# Side-chain replacements in a minibinder against a DUF4402 protein

A phenylalanine on one strand of the target, a DUF4402 domain-containing protein from Cytophagales, lies against the sheet of a 94-residue minibinder. All structures and binding effects described here are calculated, and only experiments could confirm them.

Target sequence: MVLFGLKAPAQAQVQVYVEHQANFGSFVVGYGGGSILITEEEERIAEGEVFLMNPGAEVQPVVFGIEATLGALVHLQLGPDVQIKGNNGGEATVRMLYPSFGTSFVSTAAPPARNYISIPTLLIMNGAMKSIPGNYAGSLSITVIEE

Starting binder: MRMRLERRGGLVALELELPRPGRRRARVFLFIYDGEARVYAEDVSEEEREEDVRFVRENEEEIAEALREAAEVDEEEARELVEELAEGILELFR

The two are predicted to dock like this:
Amino acid sequence: MVLFGLKAPAQAQVQVYVEHQANFGSFVVGYGGGSILITEEEERIAEGEVFLMNPGAEVQPVVFGIEATLGALVHLQLGPDVQIKGNNGGEATVRMLYPSFGTSFVSTAAPPARNYISIPTLLIMNGAMKSIPGNYAGSLSITVIEE
Amino acid sequence: MRMRLERRGGLVALELELPRPGRRRARVFLFIYDGEARVYAEDVSEEEREEDVRFVRENEEEIAEALREAAEVDEEEARELVEELAEGILELFR
């Protein structure tokens, strides 16, 4: 942890909540590997040796809730790639991508109301695993700084 | 009969819709990669197991023809894959 990871202005404390972790639904990946991008619009885009199965209603990118002063400019810094294991023993890397608004937004909600931010989320699978259908989920984090 | 086949590099996937008139549709899948075949299913039940196996076997020719082309196997291999799908349905419930 960076010791100075938080600006400590007397009134403008930013709070970050994980509203929903990424859920990539059900799929099968071949030995050649591939990737699944979940867009801000909750669409799955597969690349490589990936077959998407019917996901149900649970597929979505990671979503954060952010309390910040109404009207304040909020800067977003995405956390690093995360290595995860599926319930099928597979291993994968989860990468966040910056959303369409880029690296900052203006808060439209006053605390305790939250700004909800959907982060495009990419699952990267190298194909070394014995692929069987399974659900993958992971824990992601971000750093947020209010100005 | 409704089925979807995709080939993505070394992965061949068959999705076969199982008849459930007036009800939520069930699906069975056959995944083929690196000489292995695996069977999975959604919304299937043990009570309908024999009926589902019968459906697969009754439609063997159509399924095998699709697999022959998508998996680039001969007719005998395609028929063996259809039988693996049928037996896979039985094994879902032991």

That phenylalanine, target F51, initially meets binder R4, E6, A13, F29 and F31. Around it lie target V28, Y31, E49 and M53. Each candidate carries replacements in the binder and is compared with the parent, the best design up to that point.

## R4Y + E6D + R8Q + Y40F

Binder R4 and E6 rest against target F51, R8 hydrogen-bonds to the target V50 backbone, and Y40 contacts target P133. Computed binding goes down sharply. The candidate cannot be placed reliably, perhaps because three replacements disturb the binder's first strand together.

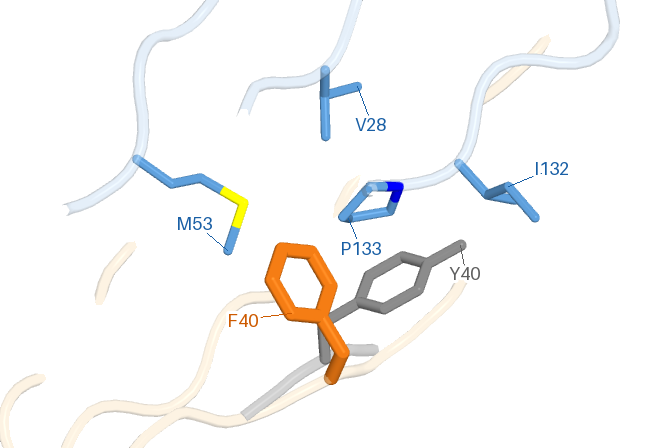
Y40F overlaid on the parent's pose near target V28, M53 and P133, with the old side chain gray, the new orange and target residues blue. The close-ups each come from a single predicted structure, whose polar contacts are dashed; the text goes by what most predictions agree on, which may be fewer bonds.

## F29K + F31A

Both phenylalanines, on the binder's third strand, contact target F51 and M53, and F31 also reaches target V28. The calculation strongly disfavors the pair. No dependable pose emerges; a charged lysine and a small alanine probably cover this nonpolar patch poorly.

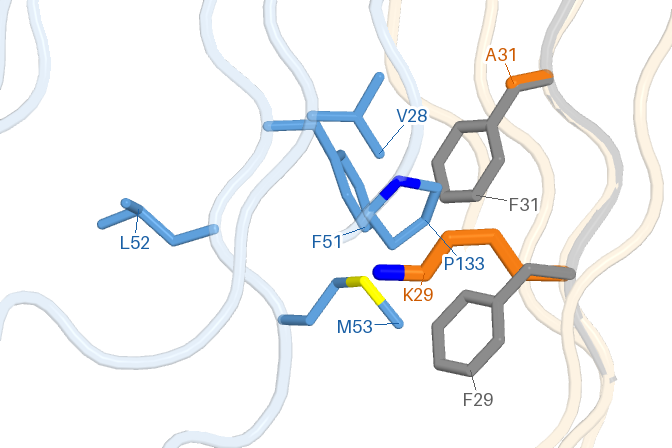
F29K + F31A overlaid on the parent's pose, with target V28, F51 and M53.

## F29E + D34T + R38K + E42D

Binder F29 lies against target F51 and M53, while D34 has no stable partner. R38 grazes target K130, S131 and I132, and E42 grazes target M53 and N54. These replacements are expected to reduce affinity greatly. The pose is uncertain, and a carboxylate facing nonpolar side chains at position 29 is a plausible contributor.

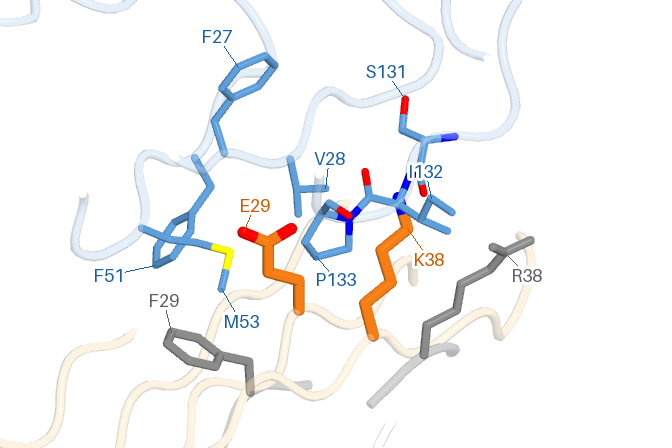
R38K + F29E overlaid on the parent's pose, with target F51, M53 and I132.

## Y40N + E42D

On the binder's fourth strand, Y40 contacts target P133 and E42 brushes target M53 and N54. Computed binding falls steeply. No binding mode is well defined, though both shorter side chains may struggle to reach the target.

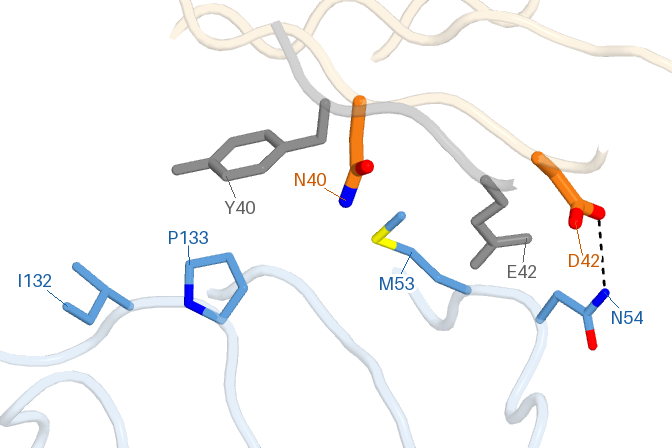
Y40N + E42D near target M53, N54 and P133.

## E6I + L11I + F31L + Y40L

Binder E6 meets target F51, L11 skims target V28, G30, E49 and F51, F31 covers the nonpolar patch, and Y40 meets target P133. The combination is disfavored by the calculation. Its placement is unresolved, but since every new side chain is nonpolar, hydrophobicity alone seems insufficient.

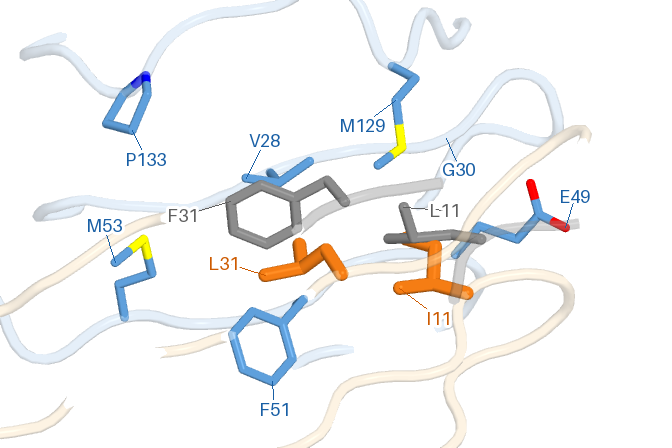
F31L + L11I beside target V28, E49, F51 and M53.

## R8I + G9N

Binder R8 contacts target V50 and hydrogen-bonds to its backbone, while loop residue G9 just reaches target E49. Computed binding goes down. There is no reliable pose to inspect, but isoleucine cannot donate a side-chain hydrogen bond, and asparagine may constrain the turn.

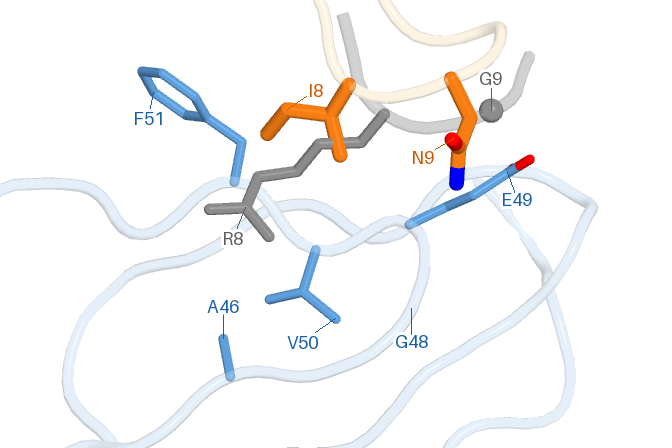
R8I + G9N near target A46, E49 and V50.

## R27Q + F31K + Y33E + Y40K

Binder R27 brushes target N54, F31 sits on the nonpolar patch, and Y33 and Y40 contact target Y31 and P133, respectively. A large reduction in affinity is expected. The complex is poorly defined; three rings give way to charged groups at once, so their separate effects are unknown.

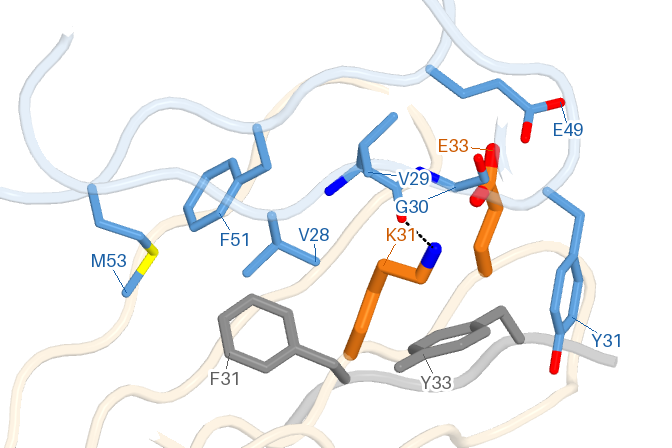
F31K + Y33E with target V28, Y31, E49 and F51.

## R27F + E42Y

Binder R27 and E42 make only glancing contact with target N54, and E42 with target M53 too. The calculation favors this pair, and the candidate becomes the parent. F27 now rests against target N54, while Y42 grazes target P55. Elsewhere, binder E15 gains contact with target F51, and Y33 touches and hydrogen-bonds to target E49. The new rings may help seat the whole sheet.

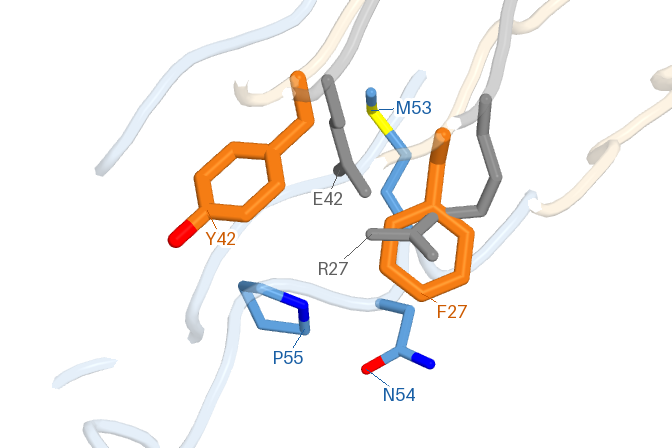
R27F + E42Y beside target M53, N54 and P55.

## E6D + Y42D

Binder E6 contacts target F51, and Y42 lightly touches target P55. This pair is expected to reduce affinity. D6 still meets target F51, but D42 has no lasting contact, and binder E15 loses target F51. The short aspartates probably offer less surface to the target.

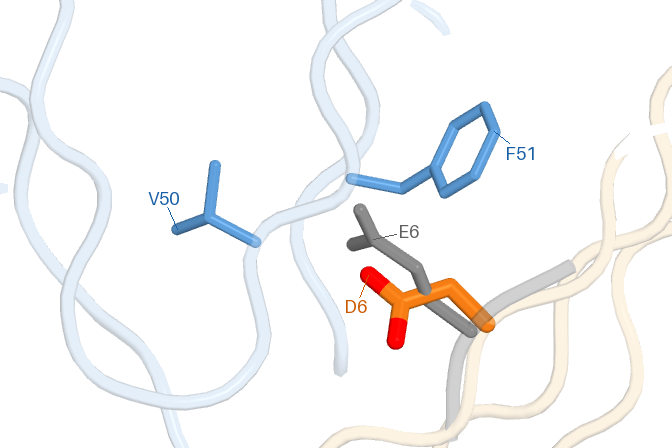
E6D next to target V50 and F51.

## G10R + A13G

Binder G10, in a loop, hydrogen-bonds through its backbone to target E49, and A13, on the second strand, contacts target F51. Computed binding goes up, so both replacements are carried forward. R10 keeps the backbone bond, while G13 hardly reaches target F51. These contacts do not explain the gain, although a positive charge near target E49 may help.

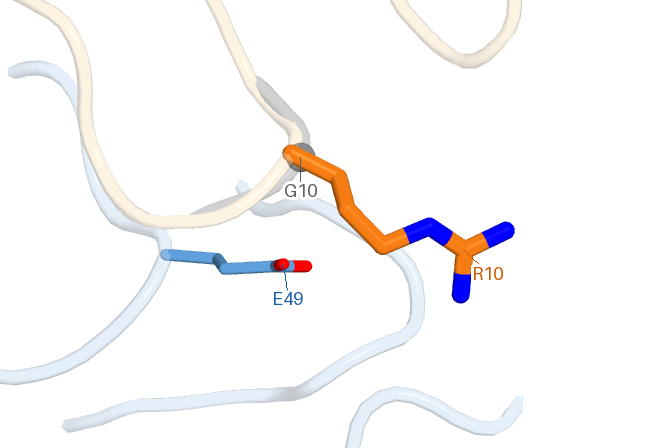
G10R beside target E49.

## L16V + F29Y + R38E + Y40K

Binder L16 has no regular target contact, F29 lies against target F51 and M53, R38 sits near the like-charged target K130, and Y40 now meets target M53. The set is expected to enhance affinity, and all four replacements enter the parent.

Y29 keeps the ring contacts and adds a hydrogen bond to the target N54 backbone. K40 lies along target V28 and M53, while V16 and E38 have no consistent partner. Binder L11 gains contact with target E49, though E15 loses a bond to the target N54 backbone and F27 loses contact with target P55. The added hydroxyl and relief of charge repulsion may both contribute.

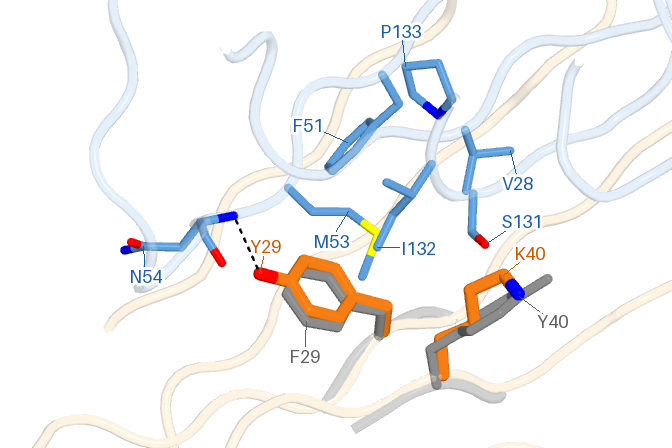
F29Y + Y40K with target V28, F51, M53 and N54.

## Y29S + Y33P

Binder Y29 contacts target F51 and M53 and bonds to the target N54 backbone. Y33 lies against target G30, Y31 and E49, hydrogen-bonding to that glutamate and to the backbone of target Y31 and G32. Computed binding drops sharply. S29 only grazes target M53, and P33 holds no stable contact. Binder L11 gains target F51 and E15 bonds to target N54, but these apparently cannot offset losing both rings.

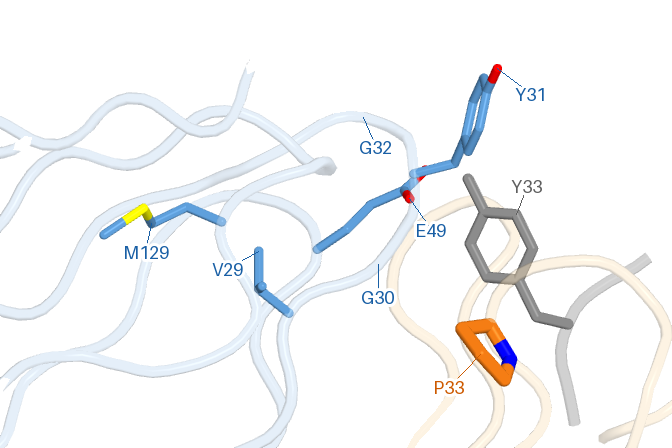
Y33P near target G30, Y31, G32 and E49.

## R8S + L11R + F31R + Y33I

Binder R8 now bonds to the target A46 backbone and touches target E49, while L11 contacts target V28, E49 and V50. F31 covers the nonpolar patch, and Y33 holds the target's G30–G32 loop. The candidate is heavily disfavored by the calculation. No trustworthy pose results; arginines facing target V28 and the loss of Y33's hydroxyl are plausible causes.

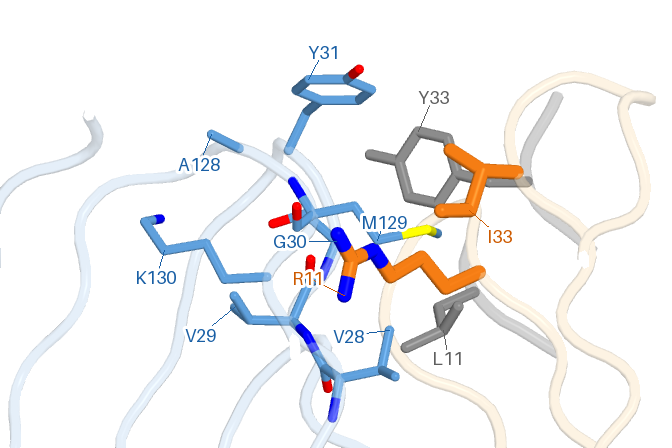
Y33I + L11R overlaid on the parent's pose, with target V28, G30 and Y31.

## R4H + E6D + R25Y + Y42H

Binder R4 and E6 contact target F51, with R4 also bonding to the target L52 backbone. R25 brushes target N54, and Y42 meets target G56. These replacements are expected to reduce affinity markedly. The pose is unsettled, possibly because the shorter side chains at positions 4 and 6 enclose target F51 less well.

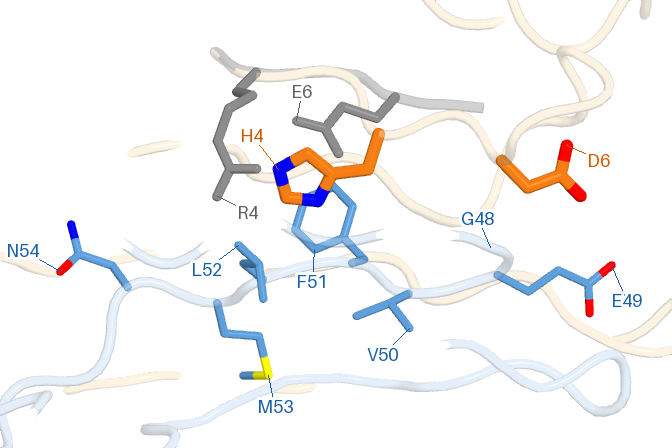
R4H + E6D overlaid on the parent's pose, with target F51 and L52.

## E6S + G13T + F31M + Y33E

Binder E6 and F31 contact target F51, which G13 only skims. F31 also meets target V28 and M53, and Y33 bonds to target E49 and the G30–G32 loop. Computed binding goes down substantially. S6 and T13 touch target F51, but M31 retains only target V28. E33 keeps part of the loop contact while bringing a like charge near target E49. Binder R8 and K40 lose contact with target E49 and V28, respectively. Thinner nonpolar coverage and repulsion probably combine.

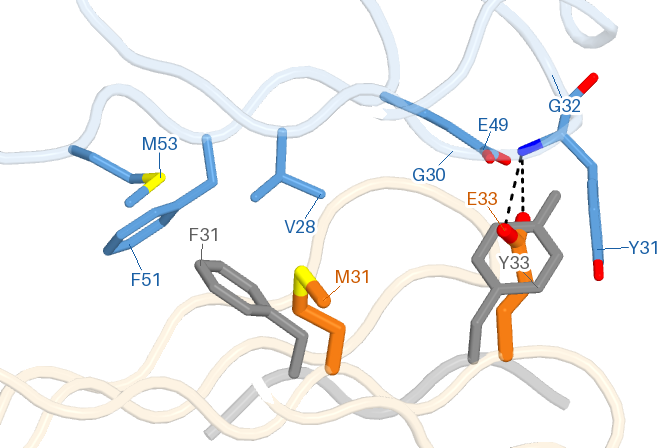
Y33E + F31M with target V28, Y31, E49 and F51.

## Y29M + Y33S

Binder Y29 spans target F51, M53 and N54, while Y33 links the target's G30–G32 loop to E49. The calculation disfavors the pair. M29 touches only target M53, S33 meets target Y31 and M129, and both tyrosines' hydrogen bonds disappear. New contacts from binder L11 to target G30, and from D34 and E36 to target Y31, seem insufficient compensation.

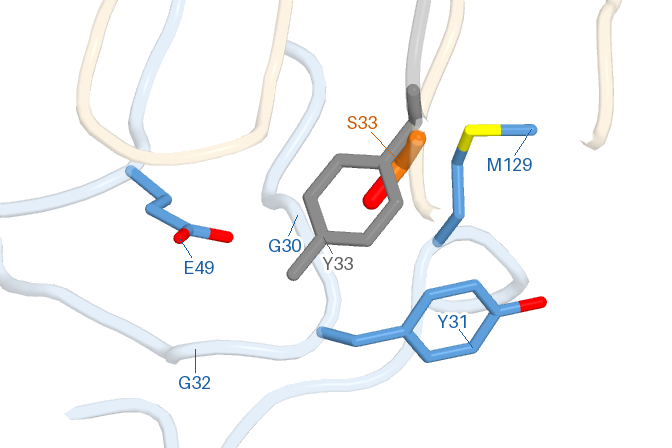
Y33S near target Y31, E49 and M129.

## The resulting design

The best design carries R27F + E42Y, G10R + A13G and L16V + F29Y + R38E + Y40K. Its computed binding far exceeds that of the starting binder, and its modelled interface is well defined, including a salt bridge between binder R10 and target E49.

Final binder: MRMRLERRGRLVGLEVELPRPGRRRAFVYLFIYDGEAEVKAYDVSEEEREEDVRFVRENEEEIAEALREAAEVDEEEARELVEELAEGILELFR

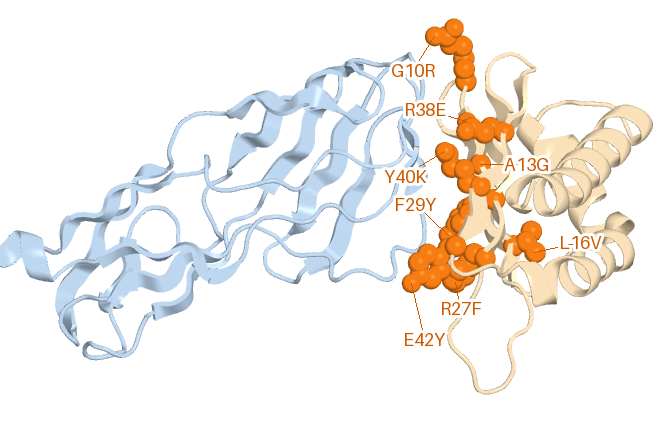
The final complex, with the target pale blue, the binder pale orange and side chains differing from the start as orange spheres.

## What the predictions favor

Because replacements always come in groups, preferences at individual positions are inferences. The predictions favor aromatic cover for target V28, F51 and M53, supplied by binder F31 and Y29, the latter also bonding to the target N54 backbone. Binder Y33 suits the target's G30–G32 loop and E49, combining a ring with hydrogen bonding.

Around this core, the favored design keeps long side chains at binder R4 and E6 against target F51, nonpolar L11 against target V28, and positive R8 and R10 near target E49. Binder F27 and Y42 provide rings beside target N54 and G56, and position 40 accepts lysine's long chain.

The calculations argue against small, charged or aliphatic substitutes at binder positions 29, 31 and 33, and against aspartate at 6 or 42. Like charges near target E49 or K130 also appear best avoided.